The target is an ABM domain-containing protein: MSGMNNKAGAVRLSGFLRCLSEDDVELVRQHLPDHIRLTRAEPGCISFEVSQTDDPLVWRVEELFTDRPAFDFHQQRTRASAWFKATSAIPRDYEITTLP

The starting binder is a nanobody, numbered sequentially along its chain: EVQLVESGGGLVQPGGSLTLSCAASGFLVGTVDMAWYRQAPGKKRELVAGIDKDGNTDYMDSVKGRFTISRDNAKNSVYLQMNSLRAEDTAVYYCATFLIVPLDDPDKLRLIQLWGQGTLVTVSS

Folding the sequences together gives this model.
Amino acid sequence: MSGMNNKAGAVRLSGFLRCLSEDDVELVRQHLPDHIRLTRAEPGCISFEVSQTDDPLVWRVEELFTDRPAFDFHQQRTRASAWFKATSAIPRDYEITTLP
Amino acid sequence: EVQLVESGGGLVQPGGSLTLSCAASGFLVGTVDMAWYRQAPGKKRELVAGIDKDGNTDYMDSVKGRFTISRDNAKNSVYLQMNSLRAEDTAVYYCATFLIVPLDDPDKLRLIQLWGQGTLVTVSS
């Protein structure tokens, strides 16, 4: 019964941030700590993880938000952030799933 | 089908001006954040100017006061007015946006970064 409504409408983003150079990696390292802290402080953020893979240029991104409005709020805040200003040219390869 | 097409690039003398245009199709420019990037020879692509869906603008420091981003929703276009051009402004200029598009699976969307093919601006005496 309850499993049908549990996490219904939650939004997951998963994928990769694919740095083109070591300079991109340094931009990520410089700005990521604040980006993580601010994202995790958002009211609708359930989880937010960004970690470097075995390939030093590739970062795995996993995000989970309570609903679409929470995800949209996160997108808006991110687009206005120092993180985005520094990293927006770095290719992103993301899928977004609305959980049943 | 979504597309961005830049135009208006060319050769200009230092101190001159150019207006770049970015025409969008397949989506409305007023519903997303739009930005101009540039890539100079041998350099990485960098953010120049942005305009969000509410009309707020932001600029890289080296172009503040010289460049103006604007949007015309009726023409579904974004512009970059570039004044007081300098040799360091020589680059290929791209307009770009992030779009969320459906995948074949109805429960899945993909975030894509849509780029135009670019327009070359050369500032030379």

Nothing here is measured; every structure and every effect on binding is a model's prediction.

## Round 1: position 58

With D to F at position 58, in CDR2, the binder is predicted to grip the target about as tightly as before. The aspartate forms a salt bridge with K85 on a target helix, and the phenylalanine rests against that same lysine. Nonpolar contact may make up for the lost charge pair. The starting sequence remains the working design.

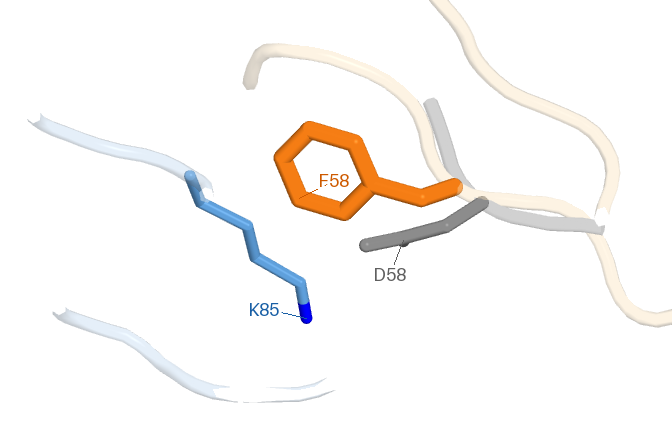
D to F at binder position 58 beside target K85, with the old side chain gray, the new one orange and the target's residues blue. In every panel, a dashed line is a polar contact in that particular model; the text follows the consensus of the predictions, so the two can differ.

## Round 2: positions 58 and 111

In the variant with D to N at position 58 and L to I at position 111, predicted recognition of the target is poorer. Neutral N58 loses the salt bridge to target K85 with nothing in its place. In CDR3, I111 keeps the backbone hydrogen bond and side-chain contact with target Y94 and also reaches I96, while binder D33 pairs with target R79. The lost bridge or isoleucine's different branching could be responsible. Neither change is kept.

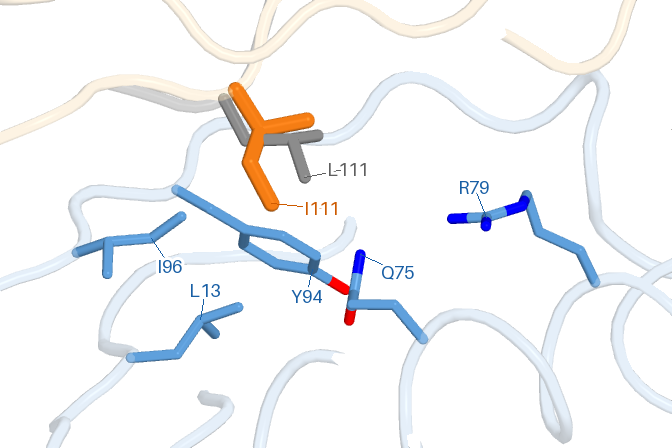
L to I at binder position 111, with target L13, Q75, R79, Y94 and I96.

## Round 3: positions 59 and 98

When Y to F at position 59 and F to H at position 98 enter the working design, predicted binding declines. Position 59 makes no lasting contact in either form. F98, in CDR3, lies against target R79, F84 and R92, whereas the smaller, more polar histidine retains only F84. That loss is the likelier cause, and new contacts from binder D33, R45 and Q113 apparently do not offset it. Both changes are dropped.

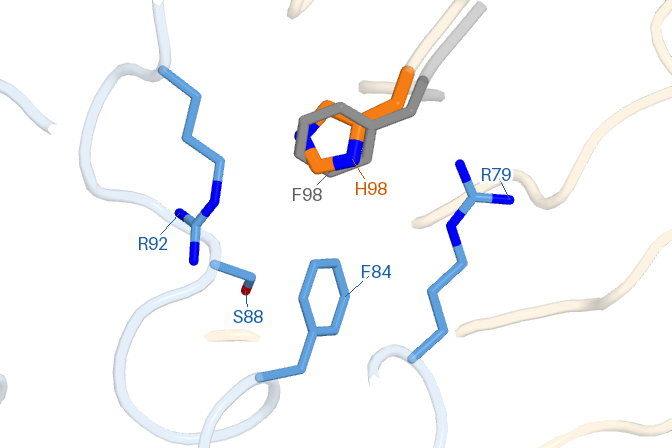
F to H at binder position 98, among target R79, F84, S88 and R92.

## Round 4: position 107

For D to Y at position 107, the computed change in binding is essentially none. This CDR3 residue hydrogen-bonds to T98 of the target strand, backbone to backbone. Tyrosine preserves that bond, which probably explains why so different a side chain is tolerated. A salt bridge also appears between binder D33 and target R79, without evident benefit. The working design keeps D107.

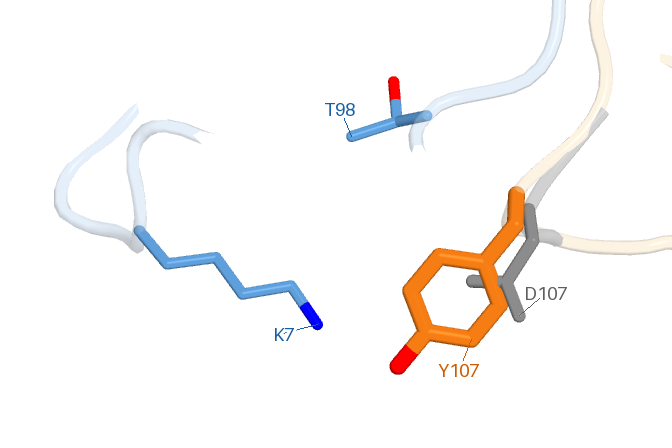
D to Y at binder position 107, with target K7 and T98.

## Round 5: positions 108 and 110

Applied together, K to R at position 108 and R to S at position 110 are predicted to be neutral for binding. K108 only grazes the target strand, while R108 forms a salt bridge with its E95. S110 gives up the bridge to target D93 and hydrogen-bonds to the backbone of target Y94. The gains and the loss may cancel, and the pair is not carried forward.

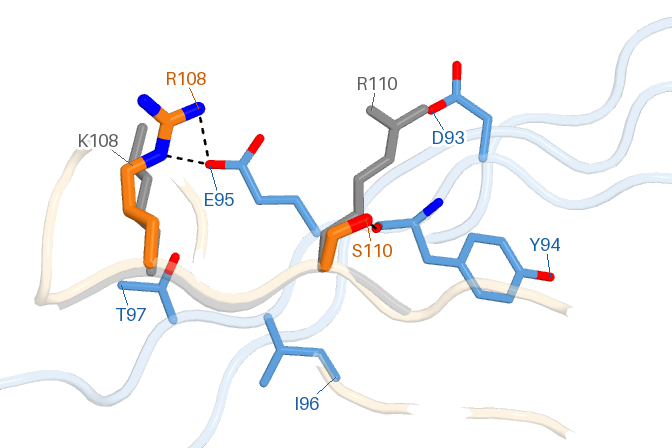
K to R at binder position 108 and R to S at position 110, along target D93 through T97.

## Round 6: position 103

The variant with L to V at position 103 should bind about as well as the working design. Leucine leans on target E95, and the shorter valine has no persistent contact. Binder K108 meanwhile forms a salt bridge with that glutamate, so either the leucine contributes little or the lysine compensates. L103 stays.

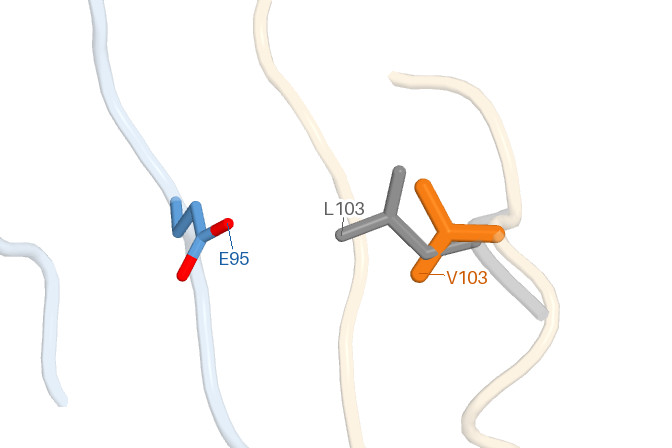
L to V at binder position 103, near target E95.

## Round 7: position 59

With Y to W at position 59, the modelled grip on the target is about the same. Neither aromatic side chain at this CDR2 position engages the target consistently, so the larger ring probably has little to gain or disturb. The working design is unchanged.

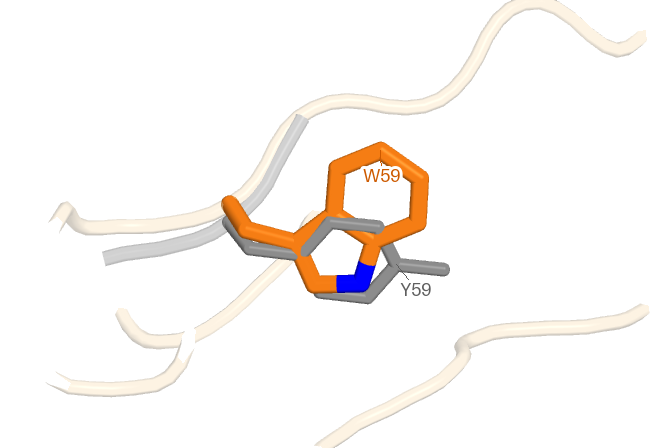
Y to W at binder position 59, with no target residue near enough to draw.

## Round 8: position 98

In the variant with F to L at position 98, recognition is predicted to be poorer. Leucine still meets target R79 and F84 but no longer reaches R92, although binder R45 picks up target A89. Hydrophobicity alone seems insufficient here; the broad, flat phenyl ring may fit better among the target's arginines and phenylalanine. F98 is retained.

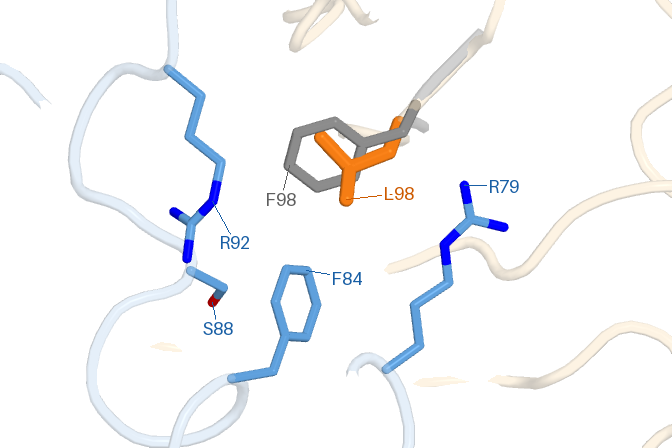
F to L at binder position 98, among target R79, F84, S88 and R92.

## Round 9: position 58

When D to Y at position 58 is introduced, computed binding declines. Tyrosine gives up the salt bridge to target K85 and settles against target F84, while binder D33 comes into contact with target R79. Phenylalanine, which stays on K85, is tolerated in round 1, so the cost may come from leaving that lysine altogether. The change is not kept.

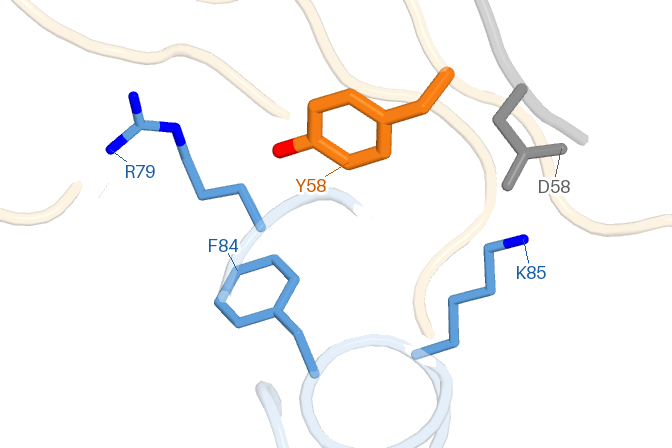
D to Y at binder position 58, with target R79, F84 and K85.

## Round 10: position 110

For R to K at position 110, the prediction is an increase in binding. Both side chains are positive, and both form a salt bridge with D93 on the target strand, so the contacts do not explain the difference. K110 enters the working design.

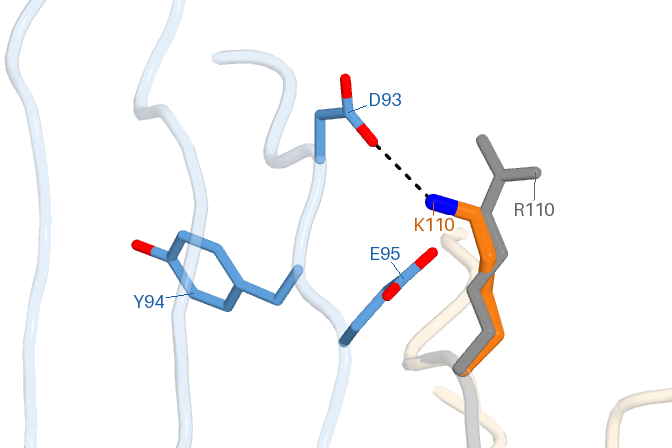
R to K at binder position 110, beside target D93, Y94 and E95.

## Round 11: position 33

Applied to this binder, D to W at position 33 is predicted to benefit binding. The CDR1 aspartate only brushes target R79, whereas tryptophan lies against both R79 and F84. Its large indole plausibly suits this helical surface, since an aromatic face can pair with an arginine or another ring.

Nearby, contact with target R92 passes from binder F98 to L111. Binder I100 also gains target F71, and binder L109 gains target I96. W33 is carried forward.

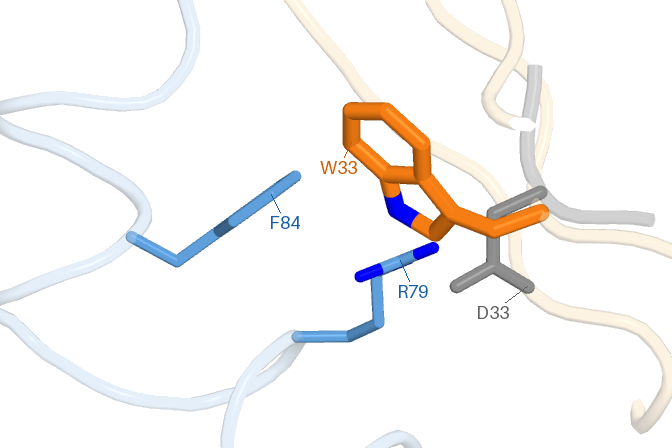
D to W at binder position 33, beside target R79 and F84.

## Round 12: positions 108 and 111

With K to N at position 108 and L to K at position 111, the binder is expected to grip the target far less tightly. N108 adds a hydrogen bond to target T97. K111 holds on to target Y94 but loses R92. Binder F98, I100 and L109 also shed contacts, while K44 and W115 gain some.

A charge in the leucine's snug site, close to positive target R92, is a plausible cause, though the changes are not tested separately. Both are dropped.

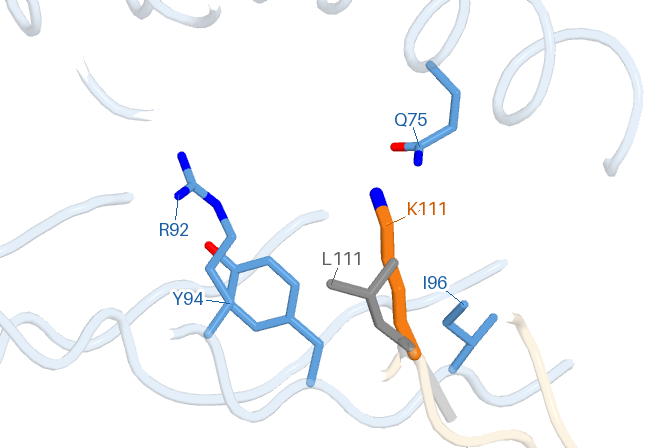
L to K at binder position 111, with target Q75, R92, Y94 and I96.

## Round 13: position 108

In the variant with K to I at position 108, predicted recognition is intact. Isoleucine sits against target E95 and T97, which the lysine only skims. Binder L103 loses its contact with that glutamate, and binder L47 gains one with target K85. The exchange appears roughly even, and K108 stays.

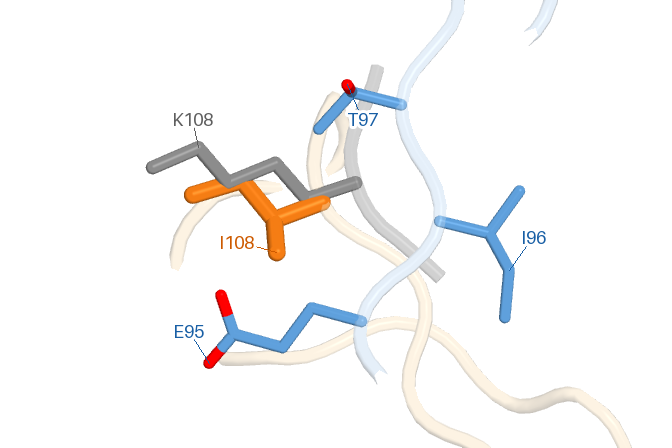
K to I at binder position 108, along target E95, I96 and T97.

## Round 14: position 33

When W to E at position 33 is made in the working design, modelled binding declines. Glutamate touches target R79 and forms a salt bridge with it, but loses F84. Contact with target R92 shifts back from binder L111 to F98. Broad aromatic coverage seems worth more here than a complementary charge, and W33 is retained.

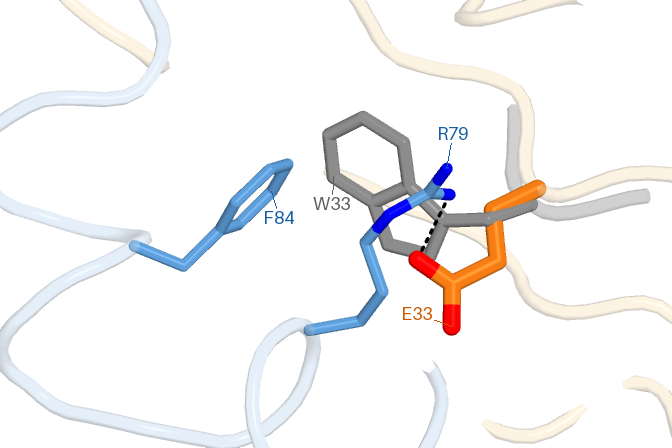
W to E at binder position 33, beside target R79 and F84.

## Round 15: position 107

The variant with D to L at position 107 is expected to bind about as well as the working design. Leucine preserves the backbone hydrogen bond to target T98 and reaches P100 at the target's C-terminus. Binder K44, L47 and W115 also gain contacts, with no clear benefit. As with tyrosine, the backbone seems to matter more than the side chain. The change is not kept.

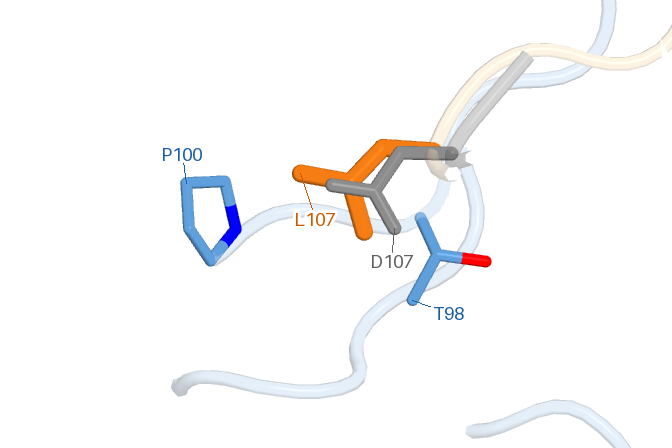
D to L at binder position 107, with target T98 and P100.

## Round 16: positions 98 and 108

For F to R at position 98 with K to H at position 108, the computed effect is a large decrease in binding. R98 keeps target F84 and hydrogen-bonds to the backbone of target S88, but loses target R79 and brings a positive charge close to target R92. H108 rests on target T97, while binder I100, L111 and Q113 lose contacts.

Repulsion and loss of the phenyl ring are the likely causes, given round 8, though H108 may contribute. Neither change is kept.

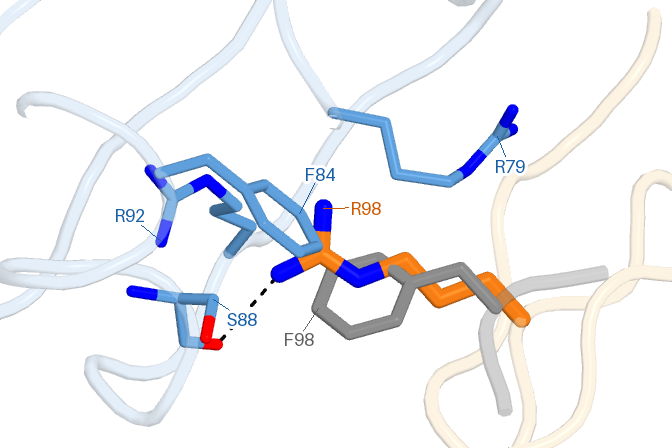
F to R at binder position 98, among target R79, F84, S88 and R92.

## Round 17: positions 33 and 113

Together, W to D at position 33 and Q to L at position 113 are predicted to be strongly detrimental to binding. D33 forms a salt bridge with target R79 but loses F84, and the neighbouring contacts gained in round 11 disappear.

In CDR3, Q113 hydrogen-bonds to the target backbone at S88, I90 and R92 and lies against P91 and R92, where a loop runs into the strand. Leucine has no amide for those bonds and only grazes target S88. Both changes probably contribute, and both are dropped.

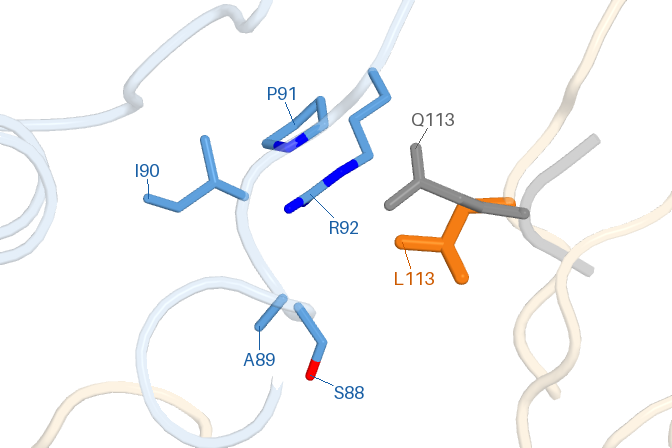
Q to L at binder position 113, beside target S88 through R92.

## Round 18: positions 103 and 113

With L to Y at position 103 and Q to E at position 113, the predicted grip is weaker. Y103 scarcely reaches target E95, which the leucine contacts. E113 retains its interactions with target R92 but loses S88, I90 and P91. Elsewhere, binder D54 gains a hydrogen bond to target Q76, and binder L111 loses target R92.

Glutamate resembles glutamine in shape but cannot donate side-chain hydrogen bonds to backbone carbonyls. That may explain the decline, though Y103 could share in it. The working design is unchanged.

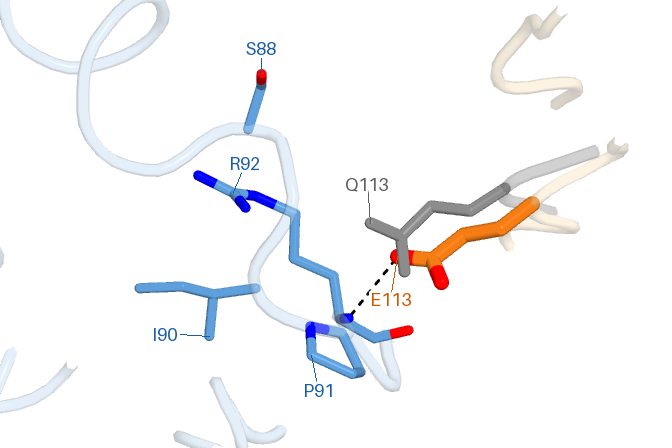
Q to E at binder position 113, with target S88, I90, P91 and R92.

## Round 19: positions 107 and 109

The variant with D to M at position 107 and L to E at position 109 is expected to bind more tightly than the working design. Both positions keep their backbone hydrogen bonds, to target T98 and I96 respectively. M107 adds side-chain contact with target T98 and P100. E109 trades the leucine's nonpolar contact with target I96 for a salt bridge to R68 on a target helix.

The neutral results at position 107 make the new bridge the more plausible source of the gain, but neither change is isolated. Both are carried forward.

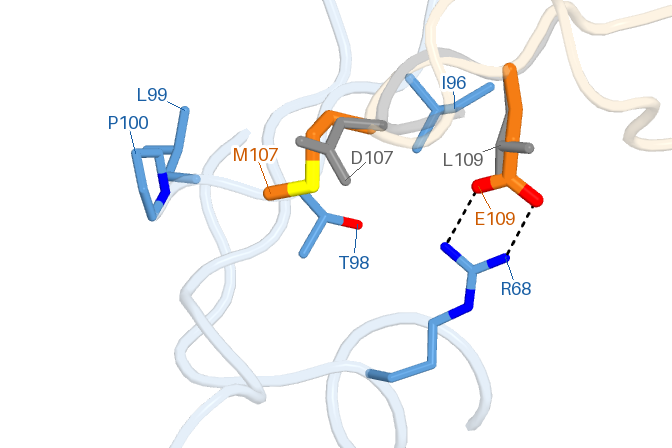
D to M at binder position 107 and L to E at position 109, with target R68, I96, T98, L99 and P100.

## The resulting design

The best design of the series is: EVQLVESGGGLVQPGGSLTLSCAASGFLVGTVWMAWYRQAPGKKRELVAGIDKDGNTDYMDSVKGRFTISRDNAKNSVYLQMNSLRAEDTAVYYCATFLIVPLDDPMKEKLIQLWGQGTLVTVSS

It carries D to W at position 33, D to M at position 107, L to E at position 109 and R to K at position 110. Its predicted binding is far better than that of the start, and its interface is modelled with confidence.

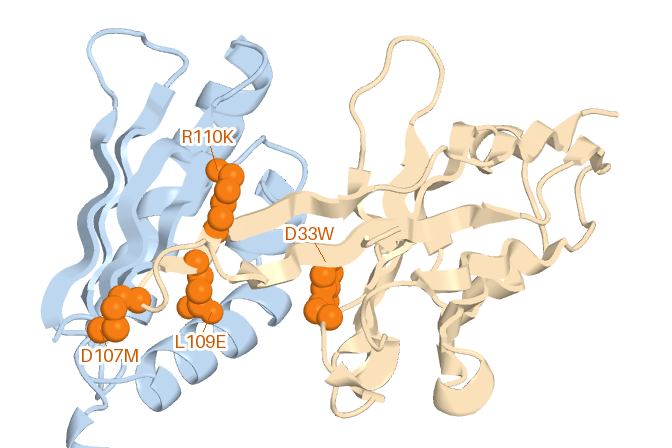
The whole final complex, with the target pale blue, the binder pale orange and the side chains that differ from the start as orange spheres.

## What the target wants

Against target R79 and F84, the predictions favor large aromatic side chains: tryptophan at binder position 33 and phenylalanine at 98. Acidic residues at 33 fare worse even when they form a salt bridge, as do the variants with leucine, histidine or arginine at 98. At binder position 113 they favor glutamine, whose amide can bond to the target backbone between S88 and R92.

Along the target strand, they favor backbone pairing through binder positions 107, 109 and 111. The preferred side chains are methionine at 107 together with glutamate at 109, which faces target R68, lysine at 110 opposite target D93, and leucine at 111 against target R92 and Y94. Binder position 58 does best when it stays in touch with target K85, through either aspartate or phenylalanine. The single changes at binder positions 59, 103, 107 and 108 make little predicted difference.

The largest predicted losses come in variants that put a positive charge at binder position 98 or 111, or remove W33 and Q113 together. Each involves paired changes, so the blame is inferred, but these are the substitutions the predictions most discourage.